The target is Proteophosphoglycan from Hahella, possibly a single domain of it.

Target sequence: MQKRTPEELASLLDQISSTRKPPVENWHPEIEVDIEMSINRQGEWFYEGRPIAREAMVKLFASILVREPDGNYYLKTPVEKARLTVEDSPFVVTGMEEYLDDKGRDAIVFTTNIGENVVLSREHGLRVSFDDETGETIPYLQLDRGLEARVGRNIFYELVELATQQESNGVTTLTLVSQDDSFFLGKF

Starting minibinder sequence: MTKKEKEFEKAVKKYKKELKKARKKLKEAGDEKGLKRAEFFYIFKIAKSWQQIENGEDLDDLDFSELF

In silico complex, binder last:
Amino acid sequence: MQKRTPEELASLLDQISSTRKPPVENWHPEIEVDIEMSINRQGEWFYEGRPIAREAMVKLFASILVREPDGNYYLKTPVEKARLTVEDSPFVVTGMEEYLDDKGRDAIVFTTNIGENVVLSREHGLRVSFDDETGETIPYLQLDRGLEARVGRNIFYELVELATQQESNGVTTLTLVSQDDSFFLGKF
Amino acid sequence: MTKKEKEFEKAVKKYKKELKKARKKLKEAGDEKGLKRAEFFYIFKIAKSWQQIENGEDLDDLDFSELF
């Protein structure tokens, strides 16, 4: 797979900085309400059981989404926070590209289902889950505000192809490298 | 606090006031579906207003009449 240039990475990251997200961390709403809104396993949003079809509307709601330490998900405003339901993770990784960064390091960049680009890094690492029922390894990309993006099956297999394999005592460990940091992907 | 953050706070105060008025009317009409829609619309307008302010765009008027 051909790596994209440092200039392409800088351009991609400028897109992220063009509109600053709402500073939800500065808001301390005193009112908690429930909203009949849900996000399914594919990262699709529903209100009162009907899909929110407009991508722009989904992105606006996503811009104020947080997961609080209680494990609940909220749409947070300065006055109130509205609890919604998330089946697994609120986002899904749908794309992956390799870049060289401006220091000549390999950088793995994920794209989410809402079009956000996230560099695999110490700030945004992987939490890896093992599903005992299916036997599947399921990585979750760690985002800001306690949020996660589940790595889709196709993207997982692409990551397996990129991973460094190391064998010790009959166990093969898969590790990704991004910006000189290592990230556990799985064992078999 | 930045100029944009002050502008956003003013918008939030305005929207909270309009939401309170709309909720009163909807309660008097017994419109429970309208009450839920007003909440959805308020949350959407908060997120939209932040984006508009960050982009240097004019804020849309908050008009709950679309929910009646």
């Amino acid at each position: 797979m051909q790596k994209r240039t440092p200039e392409e990475l800088a351009s991609l990251l400028d897109q992220i900085s063009s509109t600053r997200k709402p500073p939800v961390e500065n808001w301390h709403p005193e009112i908690e309400v429930d909203i009949e809104m849900s996000i399914n396993r594919q990262g699709e949003w529903f209100y009162e059981g009907r899909p929110i079809a407009r991508e722009a509307m989904v992105k606006l709601f996503a811009s104020i989404l947080v997961r609080e330490p209680d494990g609940n998900y909220y749409l947070k405003t300065p006055v109130e926070k509205a609890r919604l339901t998330v089946e697994d993770s609120p986002f899904v990784v749908t794309g992956m590209e390799e870049y060289l960064d401006d220091k000549g390091r390999d950088a793995i960049v994920f794209t989410t289902n809402i079009g956000e680009n996230v560099v695999l890094s110490r700030e945004h690492g992987l939490r890896v889950s093992f599903d005992d029922e299916t036997g599947e390894t399921i990585p979750y990309l760690q985002l800001d505000r306690g949020l996660e993006a589940r790595v889709g099956r196709n993207i997982f297999y692409e990551l397996v192809e990129l991973a460094t394999q190391q064998e010790s005592n009959g166990v093969t460990t898969l590790t990704l490298v991004s910006q000189d940091d290592s990230f556990f992907l799985g064992k078999f | 606090m930045t100029k944009k953050e002050k502008e956003f706070e003013k918008a939030v105060k305005k929207y909270k006031k309009e939401l309170k008025k709309a909720r009163k009317k909807l309660k008097e009409a017994g419109d429970e579906k309208g009450l839920k829609r007003a909440e959805f619309f308020y949350i959407f307008k908060i997120a939209k207003s932040w984006q508009q302010i960050e982009n240097g765009e004019d804020l849309d008027d908050l008009d709950f009449s679309e929910l009646f």

All structures here are computed, and every effect on binding is a prediction that no experiment has tested.

## Round 1: Position 43

Q: The binder's I43, in helix 2, rests against target F61 and L75. What happens with I43->S?

A: The rank holds about level, and the starting design remains the parent sequence, the best so far on which each round builds. Serine only grazes target F61, I64, T77 and A82, so a bulky hydrophobic side chain seems dispensable here.

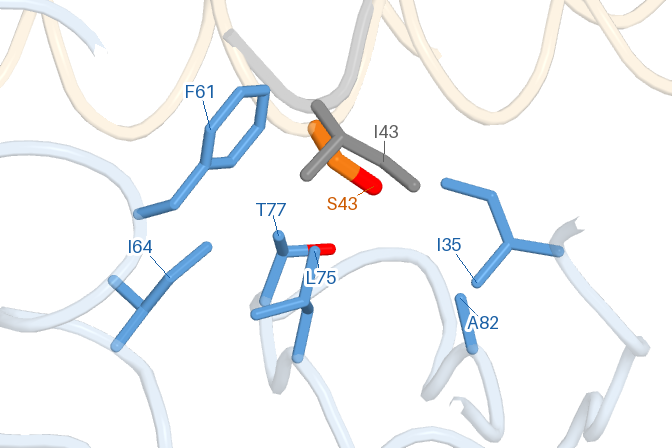
I43->S, with the old side chain in gray, the new one in orange, and target residues including F61, I64 and L75 in blue. Here and below, any dashes link polar atoms that lie close in one sampled model; the text goes by what most predictions agree on, which may be fewer bonds.

## Round 2: Position 8

Q: In binder helix 1, F8 lies against target W27 and P78. How does F8->I fare?

A: It ranks lower and is dropped. Isoleucine loses target P78 and scarcely reaches W27. A flat ring probably fits against tryptophan and proline better than a shorter, branched side chain does.

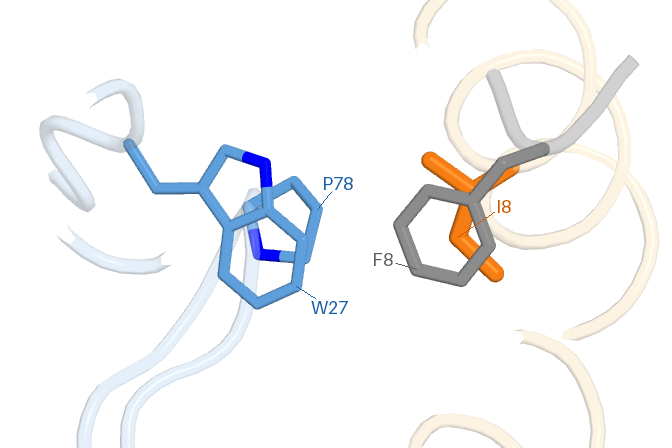
F8->I beside target W27 and P78.

## Round 3: Position 39

Q: E39 in binder helix 2 sits near another negative charge, target E80. What does shortening it with E39->D do?

A: The design ranks about the same, so the parent sequence stays. Aspartate is clear of target E80 and brushes target Y47. Any repulsion it relieves may be minor, or offset by contacts changing elsewhere.

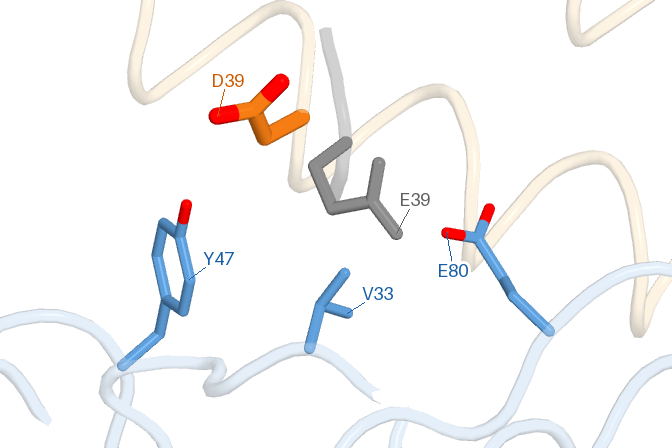
E39->D with target V33, Y47 and E80.

## Round 4: Positions 39 and 40

Q: Next to binder E39 and its close approach to target E80, the binder's F40 nestles among target I35, M37, Y47, M57 and F61. What comes of E39->D/F40->R?

A: The pair ranks lower and is discarded. The binder shifts, aspartate again skims target Y47, and arginine keeps only Y47 from the old cluster. Since E39->D alone is neutral, the likely cause is the arginine, which brings a charge into a hydrophobic pocket.

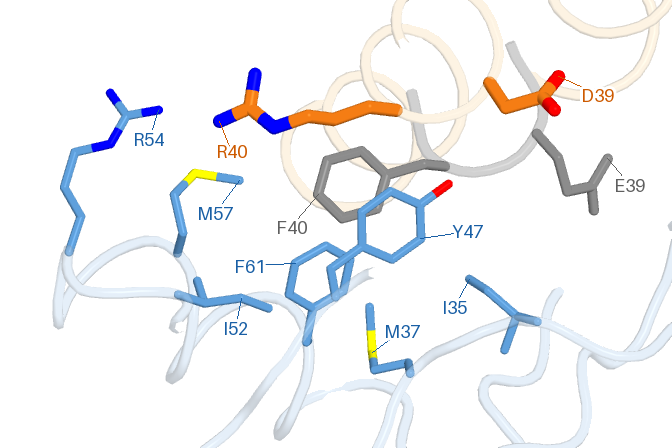
E39->D/F40->R with target residues including I35, M37, Y47, M57 and F61.

## Round 5: Position 43

Q: Return to binder I43, in contact with target F61 and L75. Where does I43->H land?

A: Lower than the parent sequence, which keeps its isoleucine. The binder moves, and histidine meets target I35 instead. Because serine is tolerated, polarity alone is an unlikely explanation; the rigid, polar ring may be hard to accommodate.

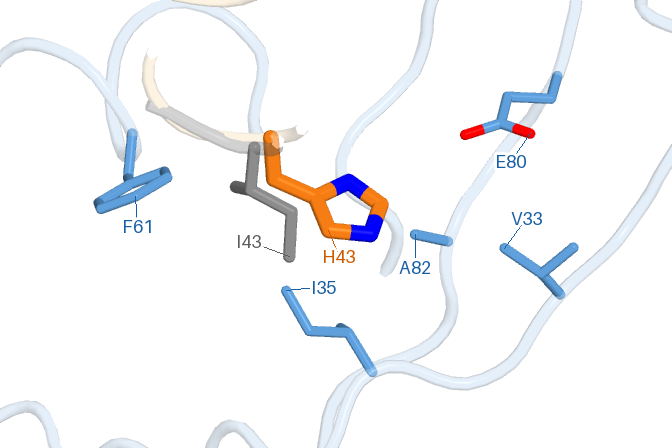
I43->H near target I35, F61 and E80, with the old binder overlaid on the new pose.

## Round 6: Positions 44 and 46

Q: In binder helix 2, F44 covers target M57, L60 and F61, while I46 touches target T77. What is the effect of F44->L/I46->K?

A: This design ranks far lower, and neither mutation is kept. In an altered pose, leucine retains only target F61, and lysine forms a salt bridge with target E80. That bridge apparently cannot make up for the lost hydrophobic contact, though the two mutations' effects cannot be separated.

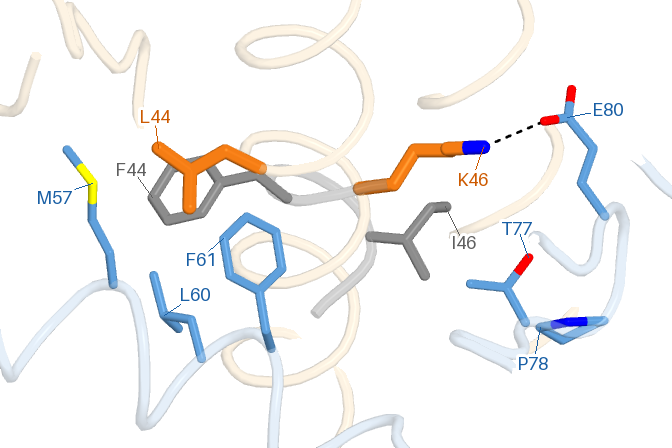
F44->L/I46->K with target residues including M57, L60, F61, T77 and E80.

## Round 7: Position 49

Q: S49 in binder helix 2 has no lasting contact with the target. What follows from S49->A?

A: It ranks higher and becomes the parent sequence. Alanine makes no steady contact either, but binder I43, I46 and F68 gain contacts with target T77, V79 and Y47, respectively. Alanine favors helices more than serine does, so it may steady the helix that presents much of the interface.

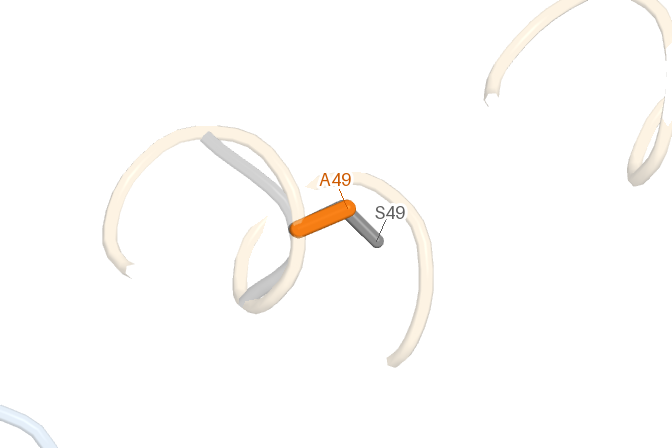
S49->A, with the old binder overlaid on the new pose and no target residue near enough to draw.

## Round 8: Position 50

Q: W50 in binder helix 2 lies along the target loop of R20, K21, P22 and P23. How does W50->Y compare?

A: The mutation ranks lower and is set aside. Tyrosine keeps target K21, P22 and P23 but loses R20. In this setting, the smaller ring seems to cover too little of the loop.

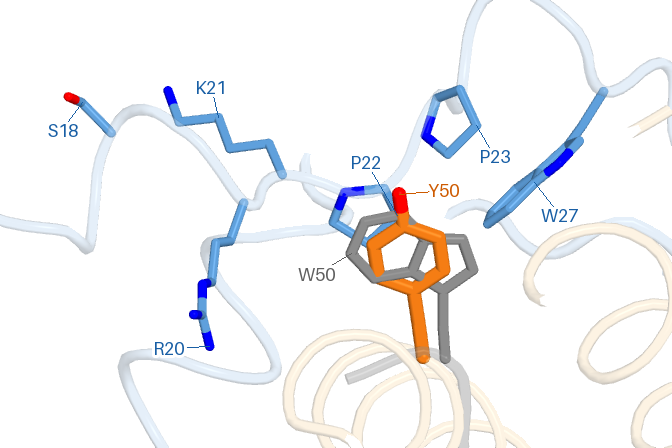
W50->Y with target residues including R20, K21, P22 and P23.

## Round 9: Position 62

Q: In the parent sequence, L62 in the binder's tail loop touches target L12. What about L62->F?

A: The design ranks lower, so leucine stays. Phenylalanine finds no steady partner, the binder shifts, and the contacts gained in round 7 disappear. The ring may disturb how the tail settles.

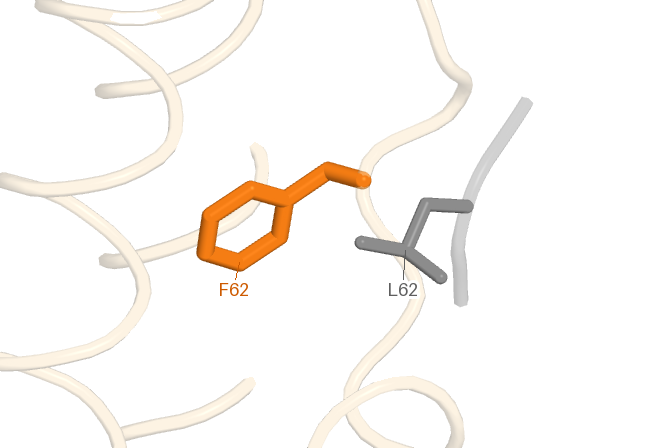
L62->F, with the old binder superposed on the new pose and no target residue within drawing range.

## Round 10: Position 62

Q: Take the same binder L62, against target L12. How does L62->Y turn out?

A: It ranks about level with the parent sequence and is not adopted. Tyrosine also lacks a steady partner and gives up the round 7 contacts, although binder Y42 gains a hydrogen bond to target T77. The contacts do not clearly explain why the two rings fare differently.

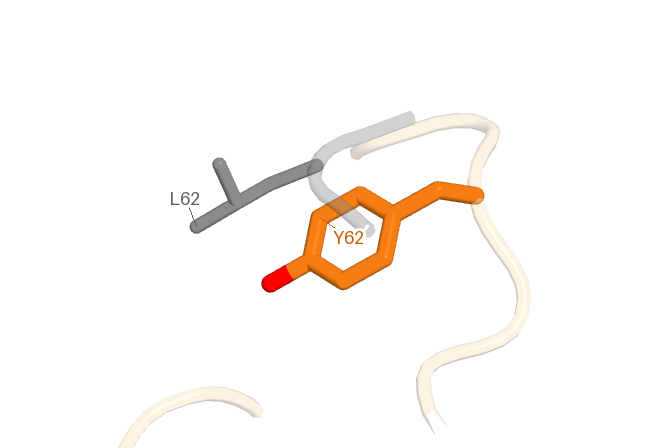
L62->Y, with the old binder overlaid on the new pose and no target residue close enough to show.

## Round 11: Positions 16 and 46

Q: K16 in binder helix 1 touches target V79, and I46 in helix 2 touches target T77 and V79. What does K16->R/I46->L bring?

A: No real change in rank, and the parent sequence stands. As the binder repositions, arginine keeps target V79 and adds a salt bridge to E80, while leucine holds only target T77. These conservative mutations may each be harmless, or their effects may cancel.

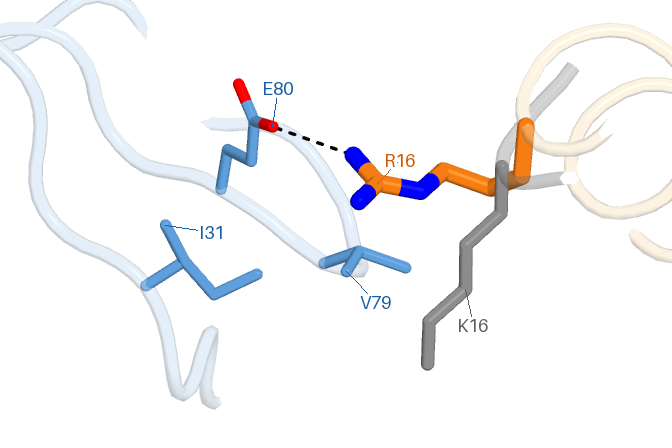
K16->R with target I31, V79 and E80.

## Round 12: Position 36

Q: The binder's K36, in helix 2, leans on the target's E36. Which way, if any, does K36->H move the design?

A: It ranks lower and is left behind. The histidine residue makes a backbone hydrogen bond with target Y47, but the pose changes, and salt bridges from binder R23 to target E80 and binder E54 to target R20 vanish. A flexible, positive lysine plausibly suits its acidic neighbor better.

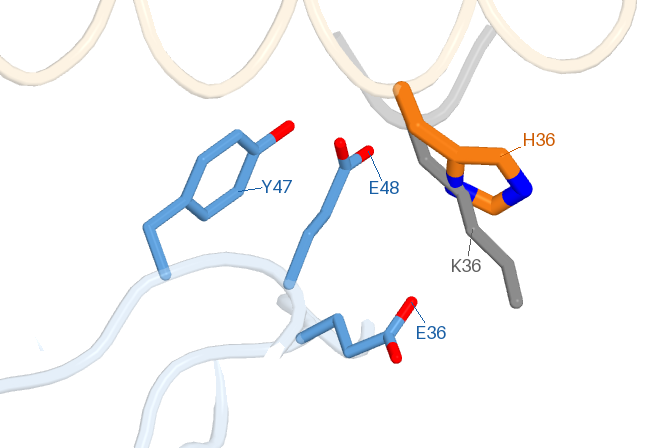
K36->H with target E36, Y47 and E48.

## Round 13: Position 48

Q: K48 in binder helix 2 stretches across target I16 and L60. What is the result of K48->Q?

A: A lower rank, so lysine remains. Glutamine keeps target L60 but no longer reaches I16. Lysine's long carbon stem may be serving as a hydrophobic surface that glutamine cannot match.

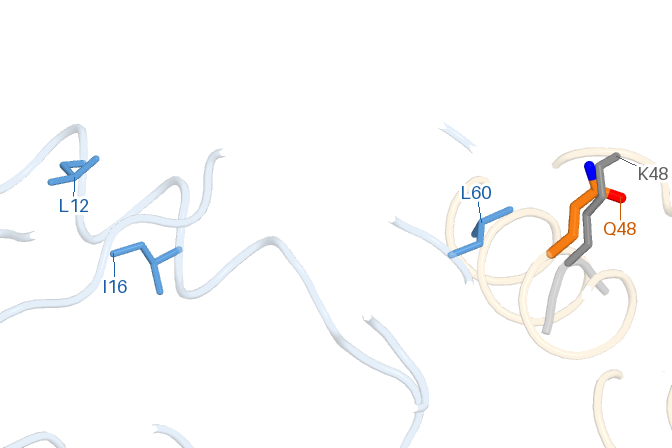
K48->Q with target L12, I16 and L60.

## Round 14: Position 8

Q: Binder F8 still sits against target W27 and P78. What happens with F8->M?

A: The design ranks far lower and is discarded. Methionine touches target W27 but loses P78, and the binder is displaced. Both methionine and isoleucine are hydrophobic, which suggests that the shape of the aromatic ring is what counts.

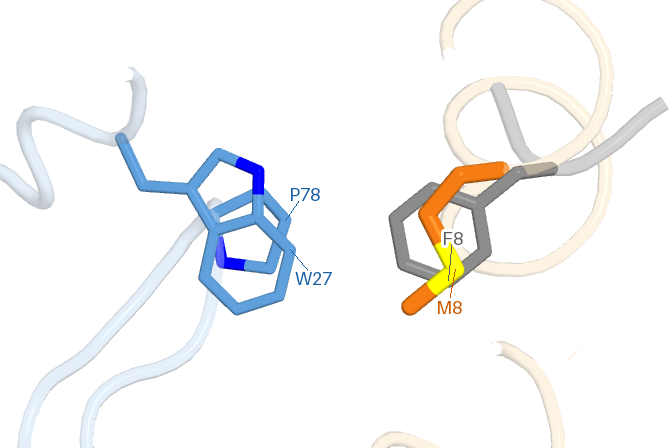
F8->M beside target W27 and P78.

## Round 15: Position 51

Q: Q51 in binder helix 2 contacts target L60. How does the similarly shaped Q51->E fare?

A: Glutamate ranks lower and is not kept. It still touches target L60, but losses elsewhere include the salt bridge from binder R23 to target E80. A charge beside leucine is probably costlier to shield from water than a neutral amide.

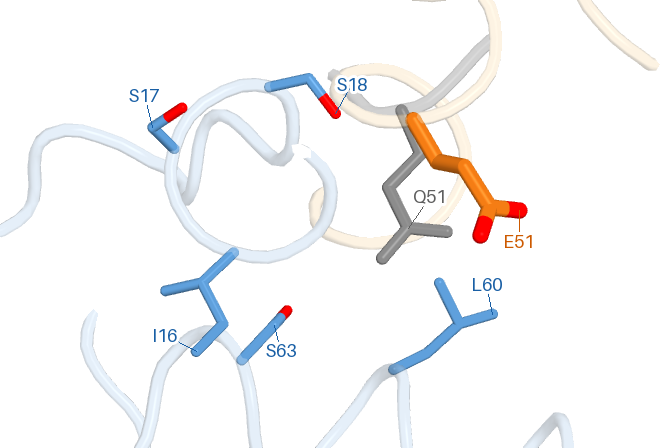
Q51->E with target residues including I16, L60 and S63.

## Round 16: Position 44

Q: In the parent sequence, binder F44 reaches from helix 2 to target L13, I16, M57, L60 and F61. What does F44->P do?

A: It ranks far lower, and phenylalanine stays. Proline retains only target L60 and F61. As with leucine in round 6, less of the hydrophobic patch is covered, and proline probably strains the helix as well because it cannot donate a backbone hydrogen bond.

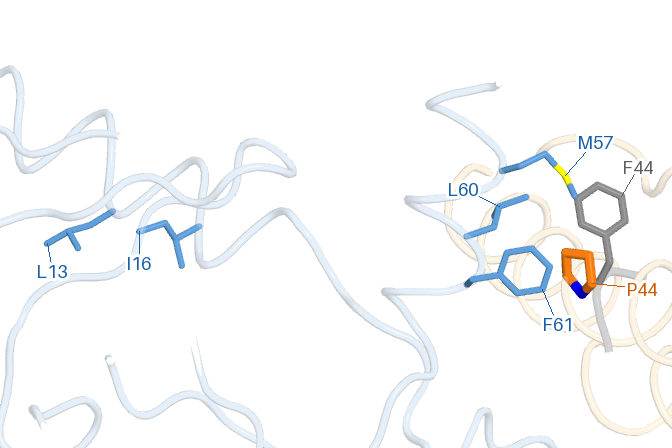
F44->P with target L13, I16, M57, L60 and F61.

## Round 17: Position 60

Q: D60 in the binder's tail loop touches target L12. What follows when D60->N removes its charge?

A: The rank is essentially unchanged, and the parent sequence carries on. Asparagine has no steady target contact, suggesting that neither this charge nor its contact with target L12 matters much.

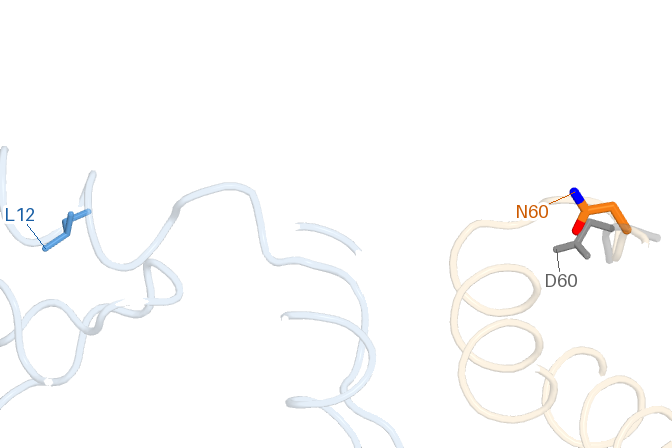
D60->N beside target L12.

## Round 18: Positions 50 and 54

Q: In binder helix 2, W50 lines the target loop from R20 to P23, and E54 lies against target R20 in a salt bridge. What comes of W50->Y/E54->F?

A: The pair ranks higher and becomes the parent sequence. In a shifted pose, tyrosine touches target R20 through P23, reaches W27 and hydrogen bonds to the backbone of K21. Phenylalanine rests against target R20, perhaps through the attraction between a ring and a positive charge.

W50->Y alone ranks lower against the same parent sequence, so E54->F makes the difference when tyrosine is present. Whether it would help alongside tryptophan is untested.

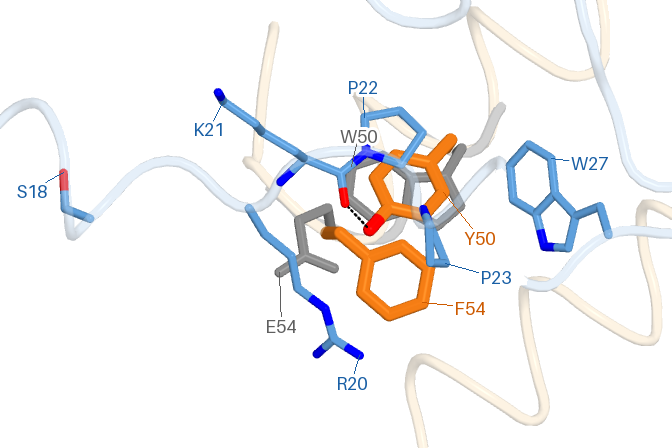
W50->Y/E54->F with target S18, R20, K21, P22, P23 and W27.

## What the predictions favor

The best design overall carries S49->A/W50->Y/E54->F. It ranks far higher than the start, and its interface is predicted with confidence.

Final sequence: MTKKEKEFEKAVKKYKKELKKARKKLKEAGDEKGLKRAEFFYIFKIAKAYQQIFNGEDLDDLDFSELF

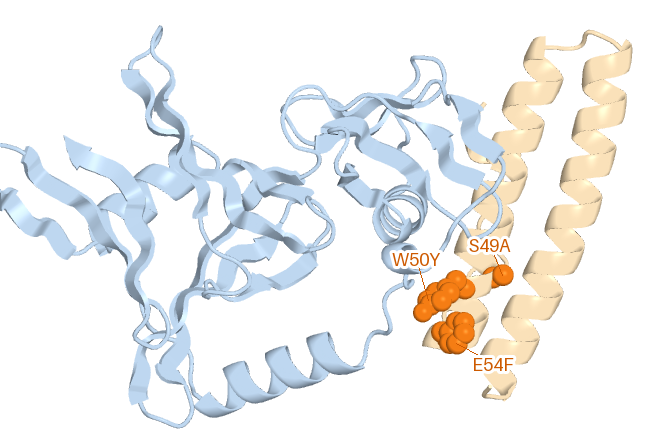
The whole final complex, with the target in pale blue, the binder in pale orange and side chains that differ from the start as orange spheres.

The predictions favor aromatic side chains on the target's hydrophobic surfaces. Binder F40 and F44 cover the patch formed by target I35, M37, Y47, M57, L60 and F61, while binder F8 meets target W27 and P78. At the target loop from R20 to P23, the preferred arrangement is binder Y50 together with F54, next to a helix-friendly alanine at position 49.

Around these anchors, the models prefer lysine at binder positions 36 and 48 and neutral glutamine at 51. There is more latitude elsewhere on the binder: aspartate at 39, serine at 43, asparagine at 60, tyrosine at 62, and arginine at 16 paired with leucine at 46 all leave the rank about level.

For predicted binding, the binder changes to avoid are giving up the rings at 8 or 44, introducing arginine at 40 or glutamate at 51, and placing histidine at 36 or 43, phenylalanine at 62, or tyrosine at 50 without its partner at 54. Well-fitted rings appear to matter more against this target than added salt bridges.